Scientist: The target is a ribosomal protein/NADH dehydrogenase domain-containing protein from Saccharomycetales.

Target sequence: MIKDLAQALPRHNKLLRQITRLNIIAGTPETAFKFGPELKKLEVVIYSKNILAHGAGLKKFWKLNLPTLKFHNDDVDFVVTRVRPTKREDFDKIPLEVRLHQENGKMQKVDCTNKDNESILREVVEMMNAKLVAEKDIPTLYRYEHQKPVAEAEAEAL

Starting minibinder: MKEERKKYLELRKESLEKKIEVYKLLMKKMPKSMNKKEEIDGVFVENNFGWFAKLLGSIFYKTVGKENLEDLEEDLKEVEKELKELE

Modelled complex:
């Protein structure tokens, strides 16, 4: 094999893996939403350290849903407020919620205690009347021509 | 040899095209400023740019590295030129 070919192939596989990560961040028709101009800031309020079971869904929302939402909502400020109680008894007093700060100064809350991330997303979308991102506006970067697109490959594996 | 070189150049062309596409997309989406981390009375606030910038920056670095768009586009032109010469 010539030197250039051997050097190109390993880096190409890394490129394909990063394209897959980017497609995941861009989301799907079920997770990609656009907020109206009234939403200024979306704030997640959660524990600083120990994540208890009743906060697991909100942590998933933060890690799995917020990237997609930020990707499609450049104009919205996404903030994670981590609370670090000094007393053990205060752990149960920490709100687990999403706060939706509007341009007019109004603030609405979604209680996230014991909810999964899909339920939290649904409530946030409904509360702010968010709209689906058109499928054409959700980037899907295809692999090389001799490989099927990642979405098609996943569908065939099912 | 000519077919092996052509195959390599076609793969390199596709790789460069995808890197350029990733570069342009991520430069549009990358935050312009970094997060500020604040702690007030046991509350620690992490702004959306810090965690999001790290996420996109990791993808950008692992796909494009230290190359800029101009160098990538020049490399693509050189590959296309050599492919035409191998027709």
């Amino acid at each position: 094999m010539i030197k250039d070919l051997a050097q190109a192939l390993p880096r190409h596989n890394k490129l394909l893996r990063q394209i897959t990560r980017l497609n995941i961040i861009a989301g799907t028709p079920e997770t990609a939403f656009k907020f109206g101009p009234e939403l200024k800031k979306l704030e997640v309020v959660i524990y600083s350290k120990n994540i208890l079971a009743h906060g697991a869904g909100l942590k998933k929302f933060w890690k799995l849903n917020l990237p997609t939402l930020k990707f499609h909502n450049d104009d919205v400020d996404f903030v994670v407020t981590r609370v670090r109680p000094t007393k053990r008894e205060d752990f149960d007093k920490i709100p687990l919620e999403v706060r939706l700060h509007q341009e007019n100064g109004k603030m609405q809350k979604v209680d996230c205690t014991n909810k999964d991330n899909e339920s939290i997303l649904r409530e946030v979308v409904e509360m702010m009347n968010a709209k689906l991102v058109a499928e054409k506006d959700i980037p899907t970067l295809y692999r090389y021509e001799h490989q099927k697109p990642v979405a098609e490959a996943e569908a065939e594996a099912l | 040899m000519k077919e092996e070189r052509k195959k390599y150049l076609e793969l390199r062309k596709e790789s460069l095209e995808k890197k350029i596409e990733v570069y342009k997309l991520l430069m549009k989406k990358m935050p312009k400023s970094m997060n500020k981390k604040e702690e007030i009375d046991g509350v620690f606030v992490e702004n959306n740019f810090g965690w999001f910038a790290k996420l996109l920056g990791s993808i950008f670095y692992k796909t494009v590295g230290k190359e800029n768009l101009e160098d990538l586009e020049e490399d693509l032109k050189e590959v296309e030129k050599e492919l035409k010469e191998l027709e």

Colleague: All structures and binding changes here are a computer model's predictions, not measurements.

Scientist: What does K19Y+V22M do to the binder?

Colleague: Computed binding goes down sharply. In the binder's first helix, K19 lies against target L15, near the like-charged R11, and V22 rests on target I19 and L22. The variant cannot be placed reliably, so its new contacts are unknown.

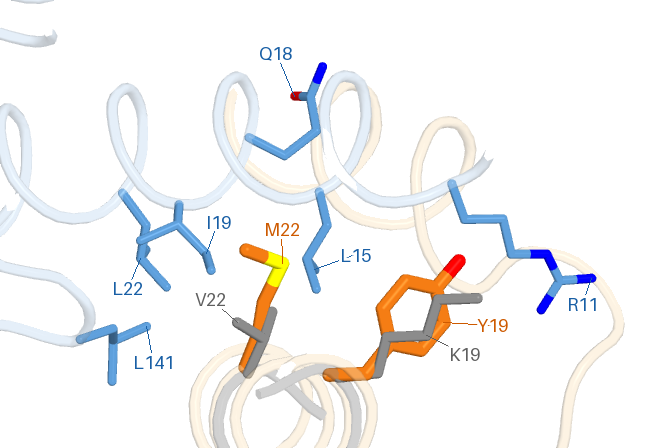
K19Y+V22M near target R11, L15, I19 and L22, with old side chains gray, new ones orange and target residues blue. Only one of the repeated predictions is pictured each time, with dashes for its possible hydrogen bonds; the text goes by what most predictions agree on, which may be fewer bonds.

Scientist: And V22Y alone?

Colleague: It is far inferior by the score, with no dependable placement. A tyrosine may be too bulky for valine's hydrophobic spot against target I19 and L22.

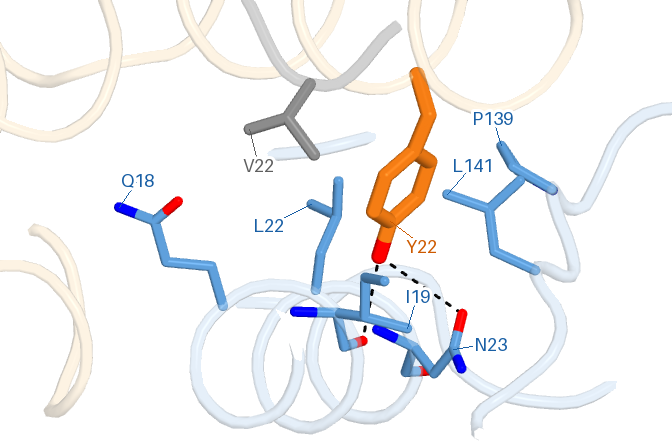
V22Y beside target I19, L22 and L141.

Scientist: What about K19Y by itself?

Colleague: That is predicted to be severely damaging, even without V22M. It removes a positive charge near target R11, yet the binding arrangement becomes uncertain. The contacts don't explain why.

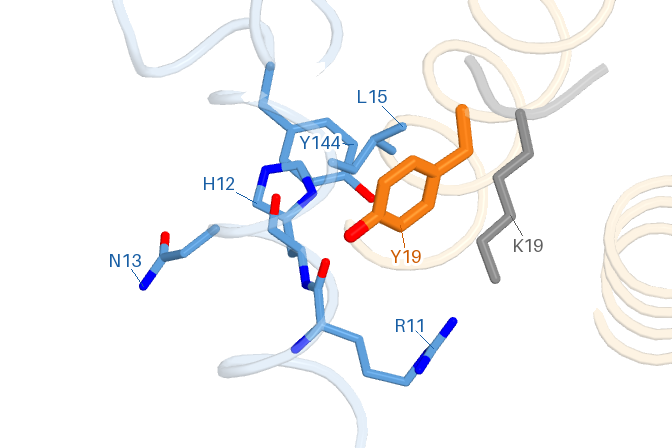
K19Y overlaid on the earlier pose, near target R11 and L15.

Scientist: Next is K29R+L56W.

Colleague: Computed binding falls steeply. K29, in the first helix, lies against target F71, hydrogen-bonds to its backbone and forms a salt bridge with D74. L56, in the second, only grazes target I25. Arginine keeps the charge but alters the geometry, and tryptophan adds bulk. Either could be responsible.

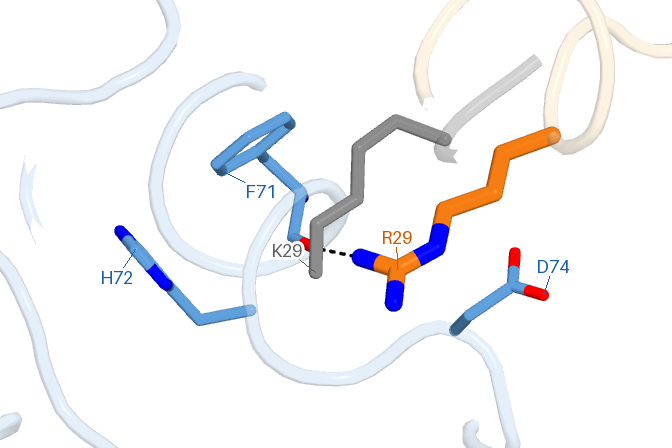
K29R beside target F71 and D74.

Scientist: How does W51Y+I59K fare?

Colleague: Far worse by the score, with no trustworthy placement. In the second helix, W51 covers target L66 and P67, while I59 meets target R21 and L22. A smaller ring and a positive charge near R21 are both plausible costs.

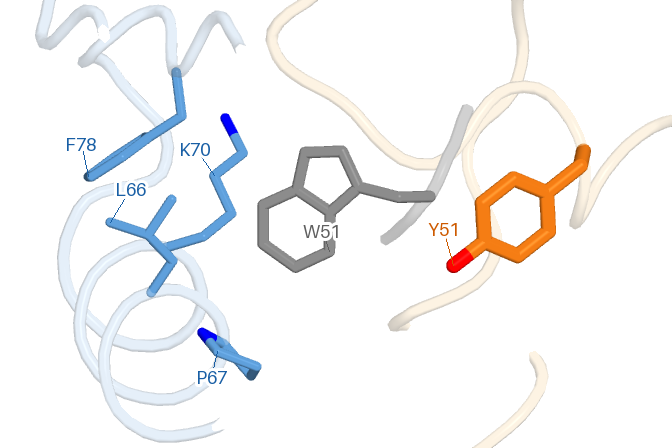
W51Y overlaid on the earlier pose, near target L66 and P67.

Scientist: What happens with N48D?

Colleague: It is predicted to be advantageous and becomes the incumbent. On the binder's second strand, asparagine only brushes target F78 and V79. Aspartate forms a salt bridge with target K70 and a hydrogen bond to the F78 backbone, which probably outweigh the nearby negative D77. Binder S58 also gains a hydrogen bond to target R21.

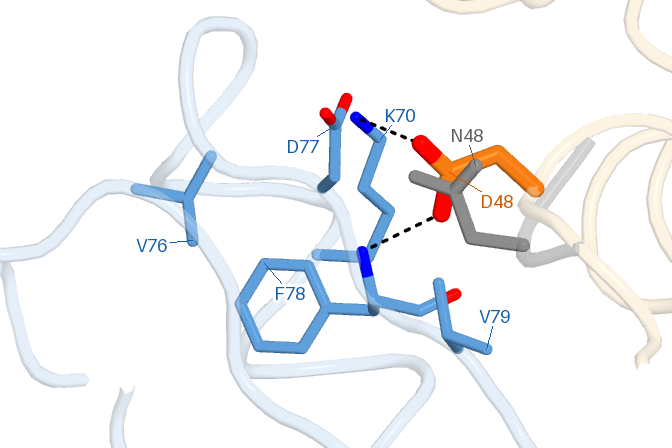
N48D among target K70, D77 and F78.

Scientist: Building on that, L56E+I59V?

Colleague: Computed binding drops heavily, and the placement is unreliable. Glutamate brings charge near the hydrophobic target I25, and valine shortens the side chain meeting target R21 and L22. Their effects can't be separated.

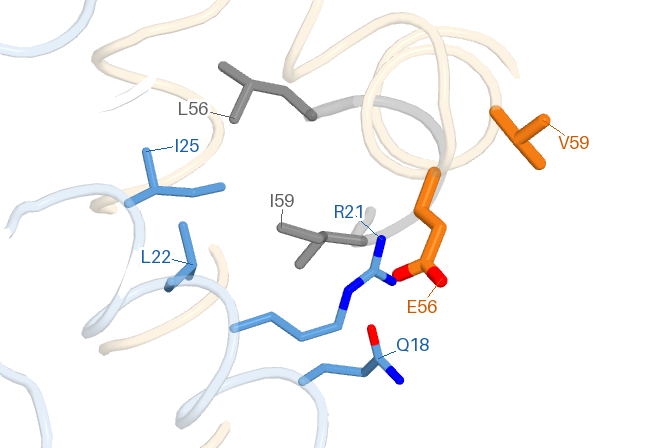
L56E+I59V overlaid on the earlier pose, near target R21, L22 and I25.

Scientist: And K29E+E46S?

Colleague: The pair is predicted to be very damaging. K29E reverses the charge facing target D74, and E46S removes the strand's acidic partner for target R82. Losing those salt bridges is a likely cause, though the new contacts are uncertain.

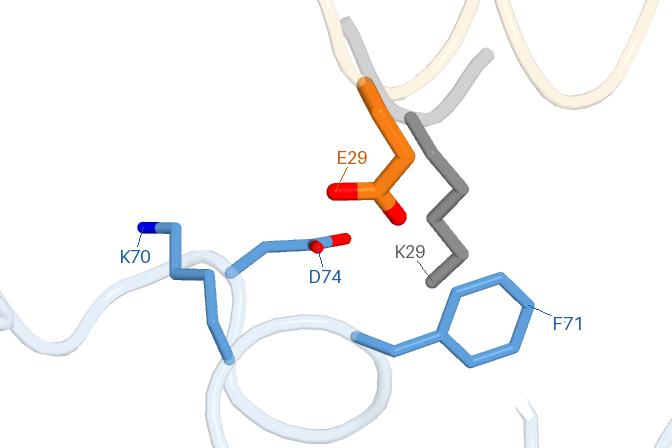
K29E overlaid on the earlier pose, near target F71 and D74.

Scientist: What of L55I+K62P?

Colleague: It scores far below the incumbent and has no clear placement. L55 sits against target I25 and P67, and K62 against target Q18. Proline could disrupt the second helix, and isoleucine's branching could spoil the fit.

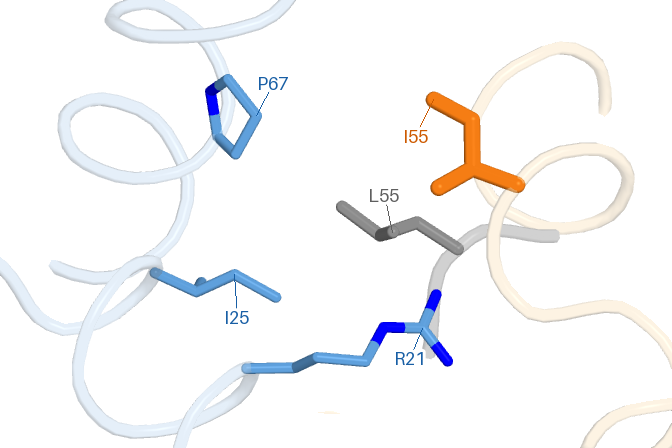
L55I overlaid on the earlier pose, near target I25 and P67.

Scientist: Then E14D+K19I?

Colleague: Computed binding goes down a long way. In the first helix, E14 is near the similarly negative target E145, and K19 now only skims target L15. Such light contacts don't explain it, and the variant yields no reliable new ones.

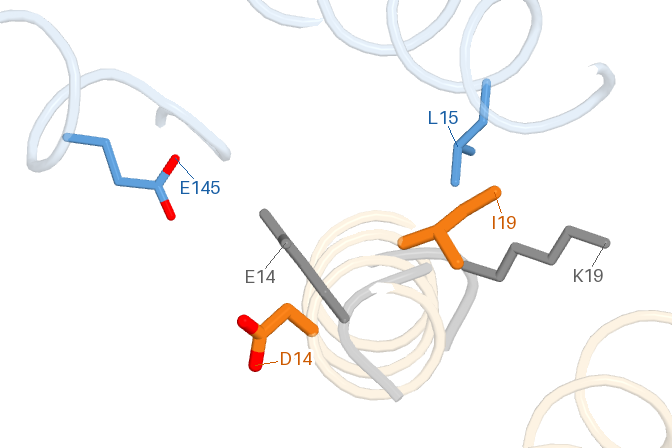
E14D+K19I overlaid on the earlier pose, near target L15 and E145.

Scientist: How about L26F+F52H?

Colleague: It is greatly inferior by the score. In the first helix, L26 hardly reaches target L22, whereas phenylalanine spreads across L22, I25, A26, F71, P139 and L141. Histidine, in the second, keeps F52's contacts with target P67 and K70 and adds I25. But the binder shifts, and its Y8 and L11 lose contacts near the target's N-terminus. The larger ring may displace it, or histidine may be too polar.

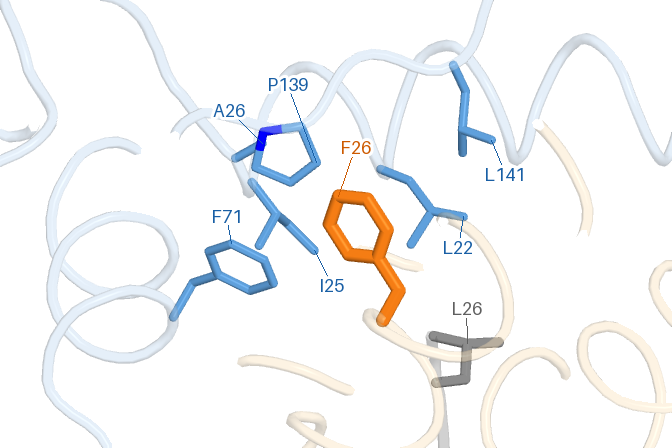
L26F among target L22, I25, F71 and L141.

Scientist: What does E21N do?

Colleague: It is predicted to be damaging. Glutamate in the first helix leans on target L141, which asparagine scarcely reaches, and binder S15 loses its hydrogen bond to target H12. The weaker contacts may account for the decline.

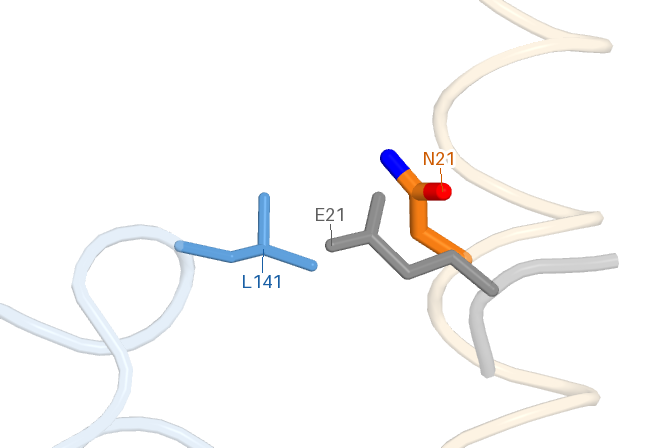
E21N beside target L141.

Scientist: And L26Q+D41G?

Colleague: Computed binding plunges, and the placement is uncertain. L26 has only marginal contact with target L22, as does loop residue D41 with target R84. A polar group in hydrophobic surroundings or a floppier loop might be the cause.

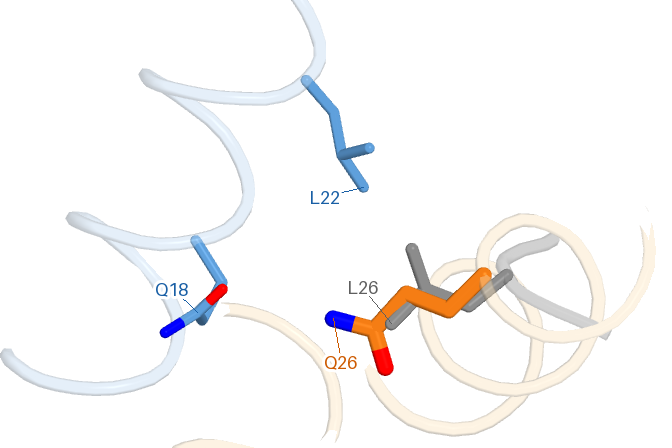
L26Q near target Q18 and L22.

Scientist: Next, S15I+F44Y?

Colleague: This variant is superior by the score and takes over as incumbent, retaining N48D. In the first helix, isoleucine gives up serine's hydrogen bond to target H12 but still lies against it. On the strand, tyrosine keeps the backbone bond to target R82 and adds packing there. Binder L11 also gains target A8 and H12. Closer packing may be the benefit, but neither change is tested alone.

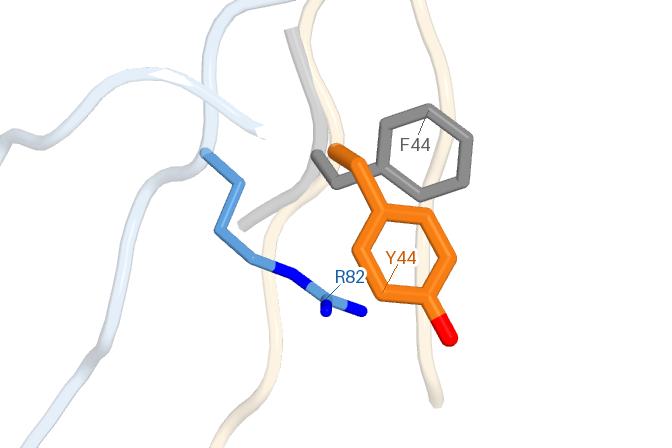
F44Y beside target R82.

Scientist: What about L11A?

Colleague: Computed binding goes down. Leucine in the first helix nestles against target A8, L9 and H12, while alanine holds no lasting contact. The binder shifts and makes new strand bonds, which apparently don't compensate for the lost hydrophobic packing.

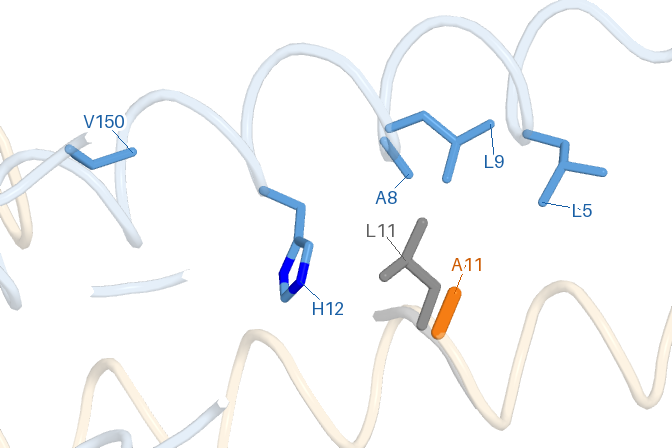
L11A near target A8, L9 and H12.

Scientist: And E17S+F52D?

Colleague: That is predicted to be highly damaging, with no credible placement. E17, in the first helix, has no stable target partner, whereas F52 lies on target P67 and K70. Swapping that ring for a charge is the likelier cause, though it isn't isolated.

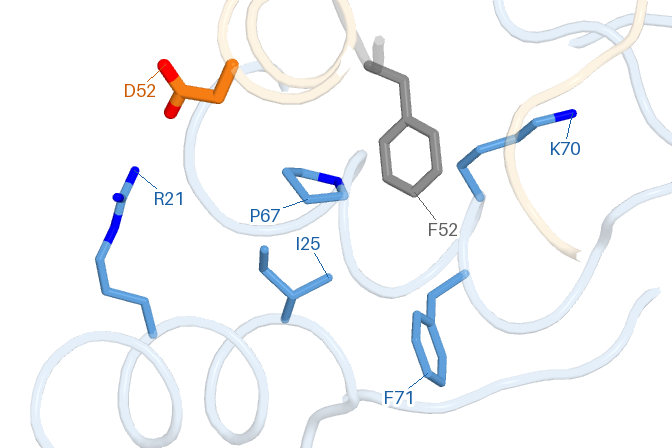
F52D overlaid on the earlier pose, near target P67, K70 and F71.

Scientist: How does E21D+V43Y do?

Colleague: Computed binding goes up, making it the incumbent. E21 by now only grazes target L141, while aspartate contacts L141 and Y142 and hydrogen-bonds to Y142. On the strand, tyrosine replaces valine's faint contacts with packing on target V83 and P85. Binder Y44's backbone bond moves from target R82 to R84, suggesting the strand slides. Either change could drive the gain.

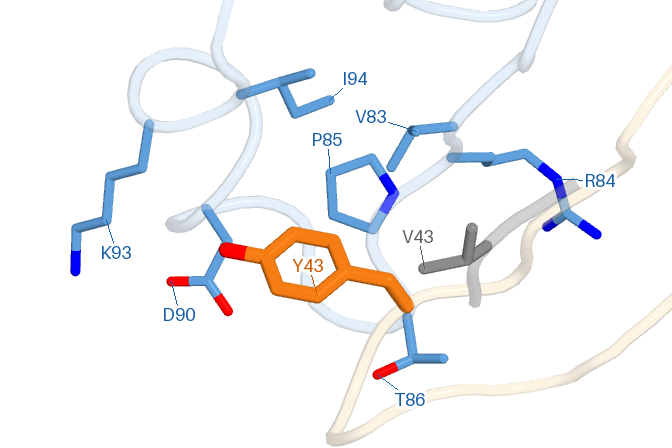
V43Y near target V83 and P85, with the old binder overlaid on the new pose.

Scientist: And L11M+K62N?

Colleague: It is predicted to be tolerated, scoring about level, so the incumbent stays. Methionine keeps leucine's contacts with target L5, A8 and H12 but loses L9. Asparagine still meets target Q18, without lysine's like charge near R21. Both may be neutral, or they may offset each other.

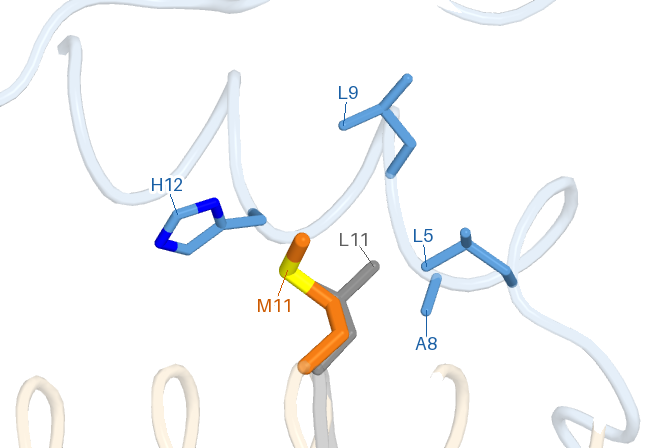
L11M among target L5, A8, L9 and H12.

Scientist: Which design is best overall?

Colleague: The one carrying S15I+E21D+V43Y+F44Y+N48D. It is far superior to the start by the score, with a confidently predicted interface.

Final sequence: MKEERKKYLELRKEILEKKIDVYKLLMKKMPKSMNKKEEIDGYYVENDFGWFAKLLGSIFYKTVGKENLEDLEEDLKEVEKELKELE

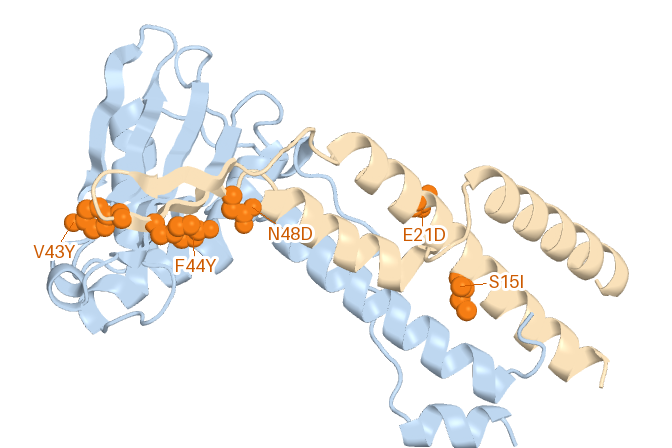
The final complex, with the target pale blue, the binder pale orange and changed side chains as orange spheres.

Scientist: So what does this target want from a binder?

Colleague: The predictions favor hydrophobic packing from the helices alongside a paired strand. On the first helix, that means leucine or perhaps methionine at 11, against target L5, A8 and H12, and a compact valine at 22, against target I19. Lysine stays at 19 and 29, the latter pairing with target D74. On the second helix, W51, F52, L55 and I59 cover the target surface from R21 and I25 to P67 and F71, although they are only ever changed in combinations.

The strand bonds along the target backbone at V80, R82 and R84. Aspartate at 48 is the one individually supported gain, and its salt bridge partner moves from target K70 to R82 in the final design. The I15 and Y44 pair and the D21 and Y43 pair are each favored jointly.

The predictions argue against tyrosine at 19 or 22, alanine at 11 and asparagine at 21. Less certainly, they disfavor new charges in the second helix's hydrophobic face, proline within that helix and giving up the salt bridges.